Client: How does a binder get a grip on a mostly helical surface crowded with acidic side chains? My target is a DUF4259 domain-containing protein from Nocardia, and my binder is a nanobody.

Target sequence: MGTWGEGLLDSDGAHDALDGLRDVDSSTAEARVREMCGYLLESEYADCYDAQGVIGIAVLSTHLCAPNPGDTDIDRLAAGIQLTPTPELRLLLLRCLSRIQDPADNEWFDLWEDTGNGVGTEMIRSLDRYRDALAAWPTVSGGVSRS

Starting nanobody: EVQLVESGGGVVQPGGSLRLSCAASGFTLSEYYMYWYRQAAGIERELIASILDDGDTFYVDSVKGRFTISRDNSENTMYLQMNSLRAEDTGLYYCAKRDTSAPHFSPGNPDAQKVWGQGTLVTVSS

Co-folded model of the target and the binder:
Amino acid sequence: MGTWGEGLLDSDGAHDALDGLRDVDSSTAEARVREMCGYLLESEYADCYDAQGVIGIAVLSTHLCAPNPGDTDIDRLAAGIQLTPTPELRLLLLRCLSRIQDPADNEWFDLWEDTGNGVGTEMIRSLDRYRDALAAWPTVSGGVSRS
Amino acid sequence: EVQLVESGGGVVQPGGSLRLSCAASGFTLSEYYMYWYRQAAGIERELIASILDDGDTFYVDSVKGRFTISRDNSENTMYLQMNSLRAEDTGLYYCAKRDTSAPHFSPGNPDAQKVWGQGTLVTVSS
Repeated sequence: MGTWGEGLLDSDGAHDALDGLRDVDSSTAEARVREMCGYLLESEYADCYDAQGVIGIAVLSTHLCAPNPGDTDIDRLAAGIQLTPTPELRLLLLRCLSRIQDPADNEWFDLWEDTGNGVGTEMIRSLDRYRDALAAWPTVSGGVSRS
Repeated sequence: EVQLVESGGGVVQPGGSLRLSCAASGFTLSEYYMYWYRQAAGIERELIASILDDGDTFYVDSVKGRFTISRDNSENTMYLQMNSLRAEDTGLYYCAKRDTSAPHFSPGNPDAQKVWGQGTLVTVSS
């Protein structure tokens, strides 16, 4: 699959996934994210293109939850996207990241690991930041507040 | 030999209810994300609801709170309970699953990568 760098957004799969969310309403955007996640999770083999797409969505979702003003690349790619990372969507993305971080039956991992020097392991670890951010986001506001 | 057969469509008054069925054969329904789509005349199909293999459900805003997706694994059948029907709910309703012969998901053309049923017509008329 097309990649042009080691950045998590440096892939055709990530860009195609984000393009597919652009200029649609939030319900359609969520539906497309859920379809992509379904393809990844239902397959016995993690396809590199599907993994790239889900990674792109995880990076986007982290940015939407906690924007980093210095990240101009994700700002540009997020333009026109109406996605709300609800708790349910974040749990689905976490399940997908767990799948991608498992090297078994994983084309994305295999292609990076084939470059040598433990790059596959490094790429898996690079997802920890996004996993941690998505896991830390509040689940339900106002529902359980008592002293 | 994957097949999906929708049924349960009909004519109903606004505010009424219908229950659609999607009978699956050639695969185990509970192992896949299953989808409900609808298509009004002259419009592209739109996703309205889905259910994951773990039972997690999704609804678009226009049907949330009115439609409920469920499944009966012993009958290999998915359902769409439609309540509080409105004129804008009129259309052809399809169930779908991913086409496992496709090598990967294509975000630009998701419909081409699904197996579709023939559809069941729902008409909400005053």

Consultant: Carboxylates are costly to bury without polar partners, so the nanobody has to satisfy them while finding nonpolar surface to cover. The target offers acids such as Glu35 and Glu42, packing surfaces at Met36, Tyr39, Tyr49 and Leu92, and positive charges at Arg34 and Arg95. Numbering runs sequentially along each chain, with no antibody scheme. All structures and outcomes here are computed predictions, untested by experiment.

Client: Is the effect on affinity of valine in place of the nanobody's His104 positive, negative, or null?

Consultant: Strongly negative, by prediction. His104, in the CDR3 loop, rests against the target's Tyr49. With valine there is no reliable bound arrangement, so new contacts can't be read. A short, branched side chain may be a poor substitute for a flat, polar ring. The starting nanobody remains the working design.

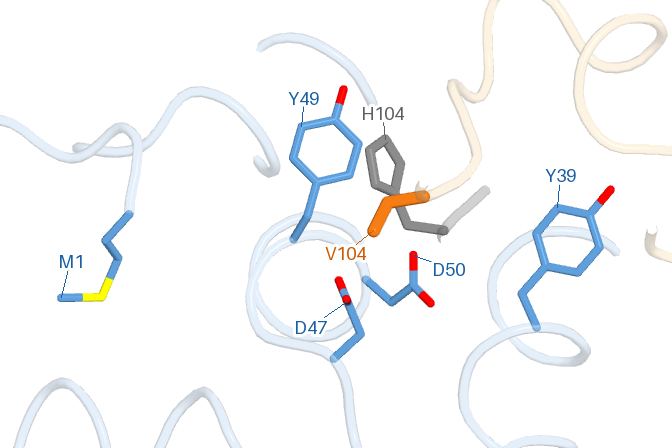
Valine in place of His104, with the old side chain gray, the new one orange, and target residues Met1, Tyr39, Asp47, Tyr49 and Asp50 blue. These views use one predicted model apiece and draw its polar contacts as dashes; the text follows the consensus of the predictions, so the two can differ.

Client: Choose one label for histidine in place of Tyr32: beneficial, detrimental, or neutral.

Consultant: Neutral, as modelled. Tyr32 in CDR1 lies against the target's Glu42, which histidine only grazes. The nanobody's Arg98 loses its salt bridge to that glutamate and its Tyr35 leaves target Glu35, while its His104 meets target Asp47. The tyrosine seems dispensable, but this swap isn't kept.

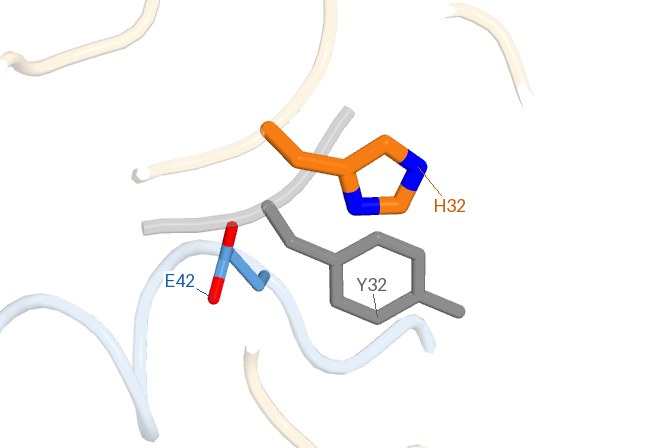
Histidine in place of Tyr32, shown with target Glu42.

Client: Is glycine in place of Arg98 an upgrade?

Consultant: No, a large predicted downgrade. Arg98 in CDR3 leans on the target's Tyr39 and pairs with its Glu42. The glycine candidate has no trustworthy placement on the target. Removing the side chain plausibly leaves a gap and loosens the loop, so the working design stands.

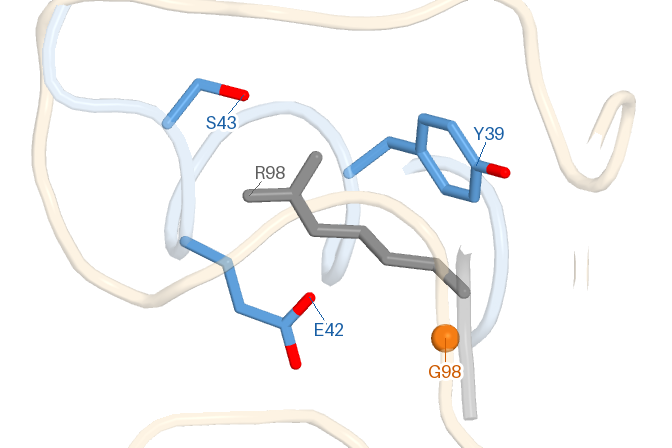
Glycine in place of Arg98, overlaid on the working design's pose, with target Tyr39, Glu42 and Ser43.

Client: What's the verdict on tryptophan in place of Asp99?

Consultant: Unfavourable, with much weaker binding expected. Asp99 in CDR3 only brushes the target's Tyr39, and the candidate yields no dependable complex, so contacts don't explain the loss. Perhaps the aspartate supports the loop's shape, or the bulky indole distorts it. Aspartate stays.

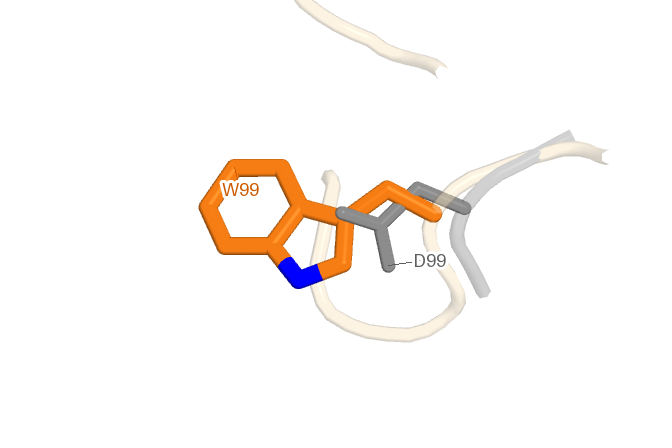
Tryptophan in place of Asp99, with no target residue near enough to draw.

Client: Is it true that arginine in place of Tyr32 would leave binding unaffected?

Consultant: No, predicted binding rises. Like histidine, arginine has little of tyrosine's contact with target Glu42, and the salt bridge from nanobody Arg98 again disappears. Meanwhile the nanobody's Gln113 settles against target Tyr39. Those contacts hardly account for the gain. I infer that a full positive charge, which histidine mostly lacks, suits the acidic surroundings. This candidate becomes the working design.

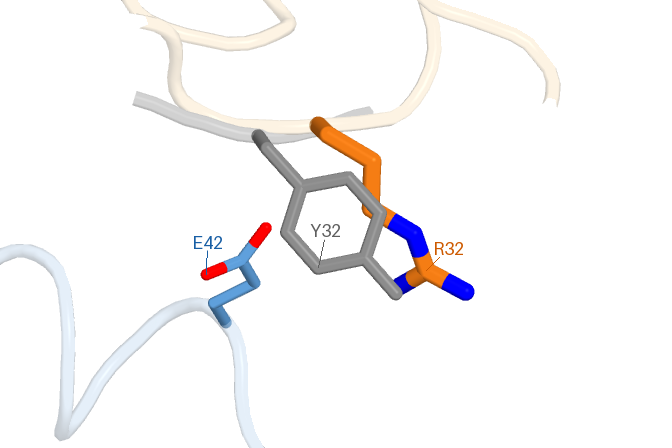
Arginine in place of Tyr32, shown with target Glu42.

Client: Is glycine in place of Pro107 positive, negative, or null for affinity?

Consultant: Essentially null in the prediction. This CDR3 proline touches the target's Asp16, whereas glycine has no lasting partner. Other contacts shift both ways: nanobody Asp56 gains a salt bridge to target Arg34, for instance, while nanobody Gln113 loses its backbone hydrogen bond to target Tyr39. The changes may offset each other, and proline is retained.

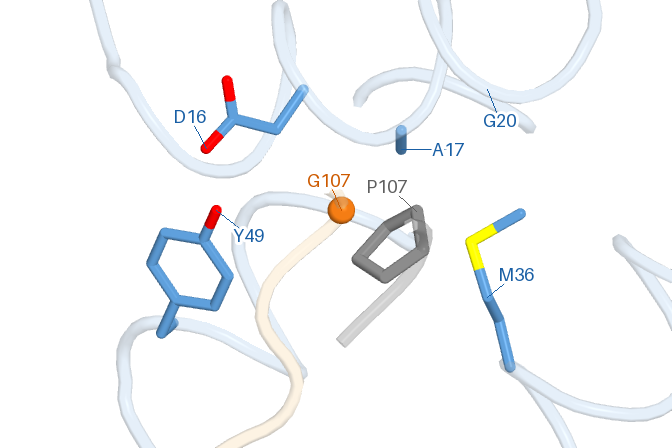
Glycine in place of Pro107, with target Asp16, Ala17, Gly20, Met36 and Tyr49.

Client: Would you label isoleucine in place of Phe58 beneficial, detrimental, or neutral?

Consultant: Detrimental to computed binding. The CDR2 phenylalanine spreads across the target's Glu30, Ala31 and Arg34, and isoleucine reaches only the arginine. Gains elsewhere, including a salt bridge from nanobody Lys64 to target Glu88, don't make up the difference. Both side chains are hydrophobic, so the ring's broad face is probably what suits this helix. The swap is dropped.

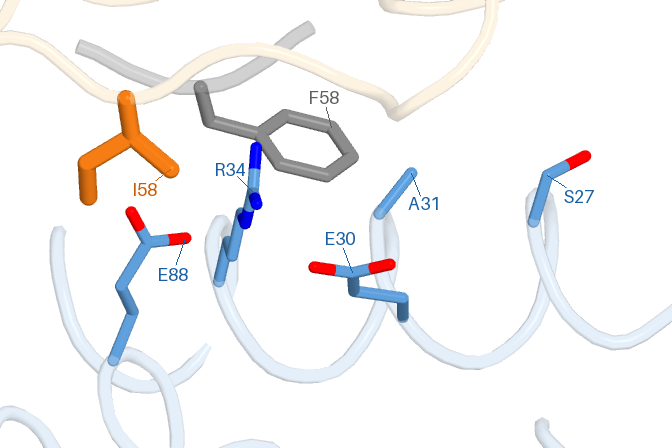
Isoleucine in place of Phe58, with target Ser27, Glu30, Ala31, Arg34 and Glu88.

Client: Is phenylalanine in place of Tyr33 an upgrade?

Consultant: Yes, a large predicted upgrade. Either ring at this CDR1 position lies on the target's Gly38 and Glu42, with a backbone hydrogen bond to the latter, but phenylalanine trades target Leu41 for Leu92. The nanobody's Leu52 also meets that leucine, its Arg32 closes on target Glu42, and its Asp56 pairs with target Arg34. Only a hydroxyl is removed, which suggests that it fits poorly beside these leucines. Phe33 joins Arg32 in the working design.

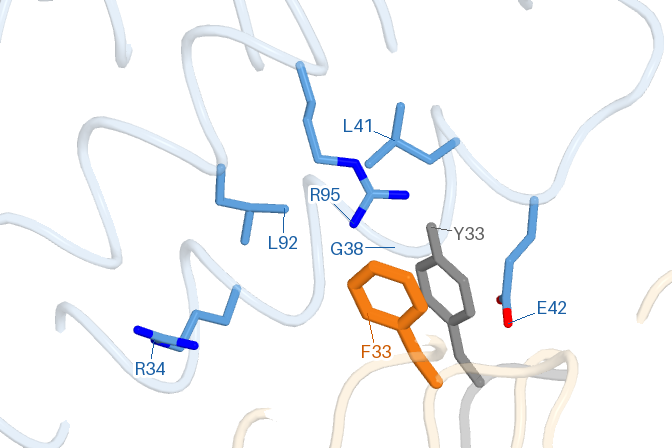
Phenylalanine in place of Tyr33, with target Arg34, Gly38, Leu41, Glu42, Leu92 and Arg95.

Client: What's the verdict on asparagine in place of Phe33?

Consultant: Neutral, with modelled binding about unchanged. Asparagine keeps the contacts with target Glu42 and hydrogen-bonds to the backbone of target Gly38. Packing against target Leu92 goes, as does the salt bridge from nanobody Asp53 to target Arg95, though a like-charge approach between nanobody Asp61 and target Asp25 goes too. A ring therefore seems optional, and avoiding tyrosine's long, hydroxyl-tipped shape may matter more. Phenylalanine stays.

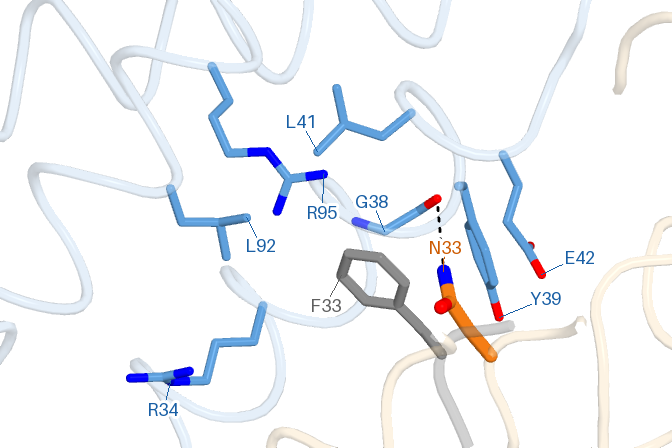
Asparagine in place of Phe33, with target Arg34, Gly38, Tyr39, Leu41, Glu42, Leu92 and Arg95.

Client: Is it true that lysine in place of Gln113 would leave binding unaffected?

Consultant: Yes, it's expected to be essentially unaffected. Gln113 in CDR3 engages target Tyr39 through packing and a backbone hydrogen bond. Lysine instead forms salt bridges with the target's Asp47 and Asp50. Among other shifts, nanobody His104 leaves target Tyr49, and nanobody Phe105 leaves target Glu35 and Met36. The new ion pairs may merely repay the lost packing, and the swap isn't carried forward.

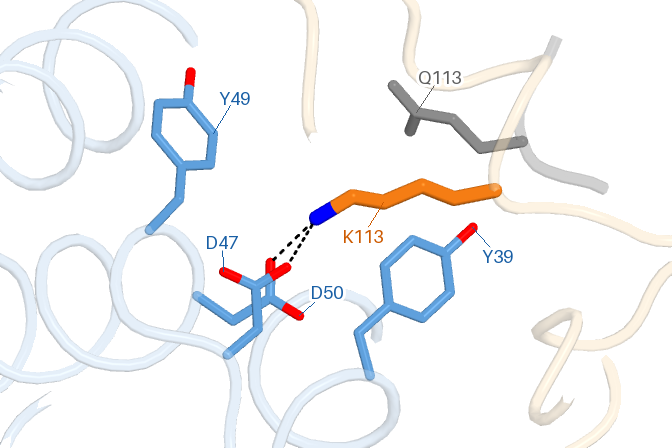
Lysine in place of Gln113, with target Tyr39, Asp47, Tyr49 and Asp50.

Client: Is the effect of glycine in place of Pro103 positive, negative, or null?

Consultant: Null, or nearly so, for predicted affinity. This CDR3 proline skims the target's Asp47, glycine makes no persistent contact, and the remaining interface holds. Apparently neither the ring nor its stiffness contributes much. The working design is unchanged.

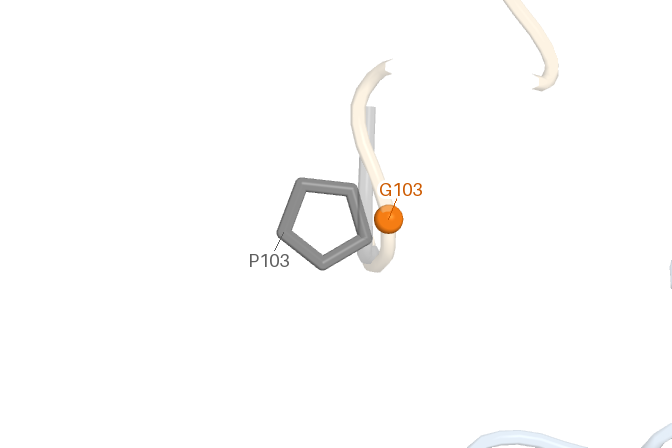
Glycine in place of Pro103, with no target residue within drawing range.

Client: Choose a label for histidine in place of Asp56: beneficial, detrimental, or neutral.

Consultant: Detrimental, by prediction. Asp56 in CDR2 forms a salt bridge with target Arg34, whereas histidine just brushes target Glu88. The nanobody's Tyr35 and Leu47 also come away from target Glu35, and its Leu52 from target Leu92. An acid seems the better match beside that arginine, and aspartate is retained.

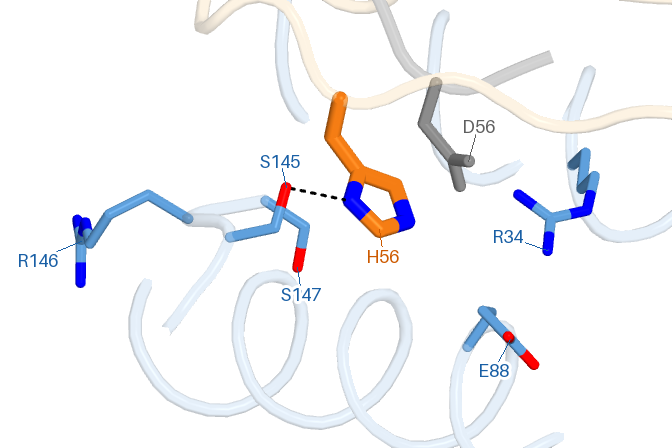
Histidine in place of Asp56, with target Arg34, Glu88, Ser145, Arg146 and Ser147.

Client: Is glutamine in place of Asp54 an upgrade?

Consultant: No, more of a sidegrade in the model. In the working design this CDR2 aspartate scarcely reaches target Arg95, and glutamine does likewise, so charge here seems to matter little. Nanobody Asp56 loses its bridge to target Arg34, possibly offset by nanobody Asp61 moving away from the like-charged target Asp25. The swap is set aside.

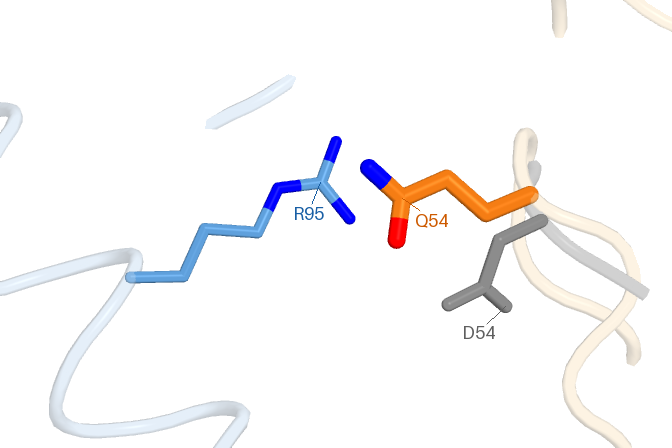
Glutamine in place of Asp54, shown with target Arg95.

Client: What's the verdict on serine in place of Asp56?

Consultant: Unfavourable, with weaker binding predicted. Serine gives up the bridge to target Arg34 and finds no stable partner. Nanobody Leu52 again leaves target Leu92, and a bridge from nanobody Asp54 to target Arg95 doesn't compensate. A small replacement and a larger one both fall short, which points to charge more than size. Still, the Gln54 candidate loses the same bridge without evident cost, so it may not be the whole explanation. Asp56 stays.

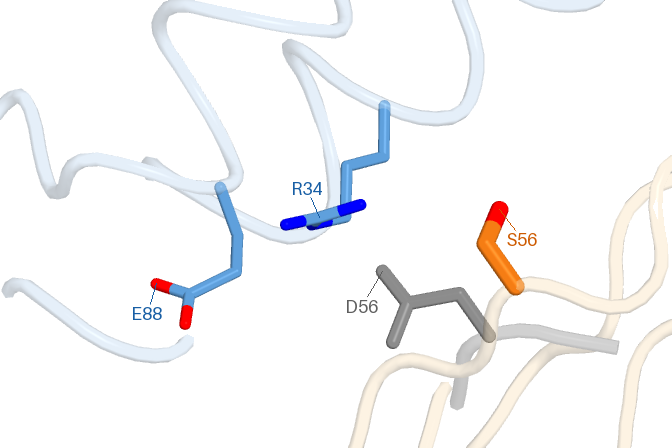
Serine in place of Asp56, with target Arg34 and Glu88.

Client: Is it true that histidine in place of Arg98 would leave binding unaffected?

Consultant: No, binding is predicted to rise. In the working design, arginine lies against target Tyr39 and hydrogen-bonds to its backbone and to target Ser43. Histidine nestles against the target's Glu35, Gly38 and Tyr39, hydrogen-bonding to the backbones of that glutamate and tyrosine. Nanobody Thr100 also reaches the tyrosine, although nanobody Gln113 loses its hydrogen bond there and nanobody Asp56 nears the like-charged target Glu88. Given glycine's result, I infer that this spot needs filling and that a compact polar ring fits best. His98 enters the working design.

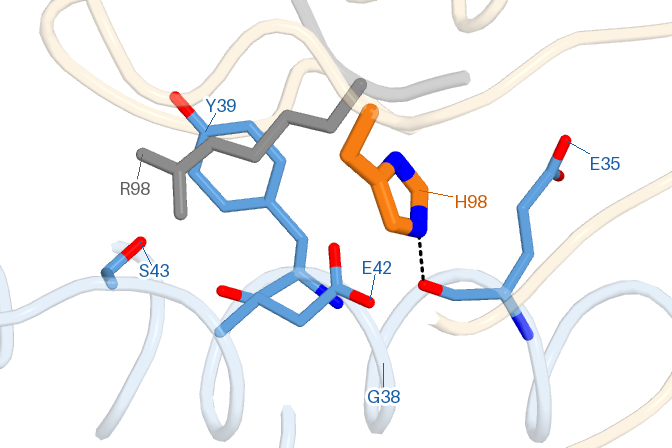
Histidine in place of Arg98, with target Glu35, Gly38, Tyr39, Glu42 and Ser43.

Client: Which candidate is best overall?

Consultant: The one combining Arg32, Phe33 and His98. It is predicted to bind far better than the starting nanobody, with a confidently modelled interface.

Its sequence: EVQLVESGGGVVQPGGSLRLSCAASGFTLSERFMYWYRQAAGIERELIASILDDGDTFYVDSVKGRFTISRDNSENTMYLQMNSLRAEDTGLYYCAKHDTSAPHFSPGNPDAQKVWGQGTLVTVSS

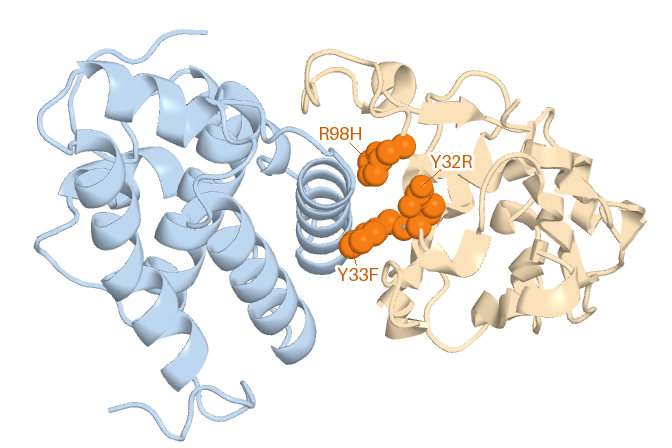
The whole final complex, with the target pale blue, the nanobody pale orange, and side chains that differ from the start as orange spheres.

Client: So what does this target want from a binder?

Consultant: The predictions favour a close fit along the target helix bearing Glu35, Gly38, Tyr39 and Glu42. On the nanobody, that means a compact, hydrogen-bonding histidine at 98, phenylalanine or asparagine at 33, and a positive arginine at 32. They also favour an aromatic face at 58, an acid at 56 near target Arg34, and keeping His104 and Asp99 in CDR3. The nanobody's Tyr37, Phe105 and Lys114 all engage target Glu35, though no swap tests their importance.

They argue against tyrosine at 33, histidine or serine at 56 and isoleucine at 58, and strongly against glycine at 98, tryptophan at 99 and valine at 104. Nanobody positions 54, 103, 107 and 113 tolerate the swaps tried without gaining from them. Even on so acidic a surface, extra salt bridges need not improve predicted binding, so weigh each against the packing it displaces.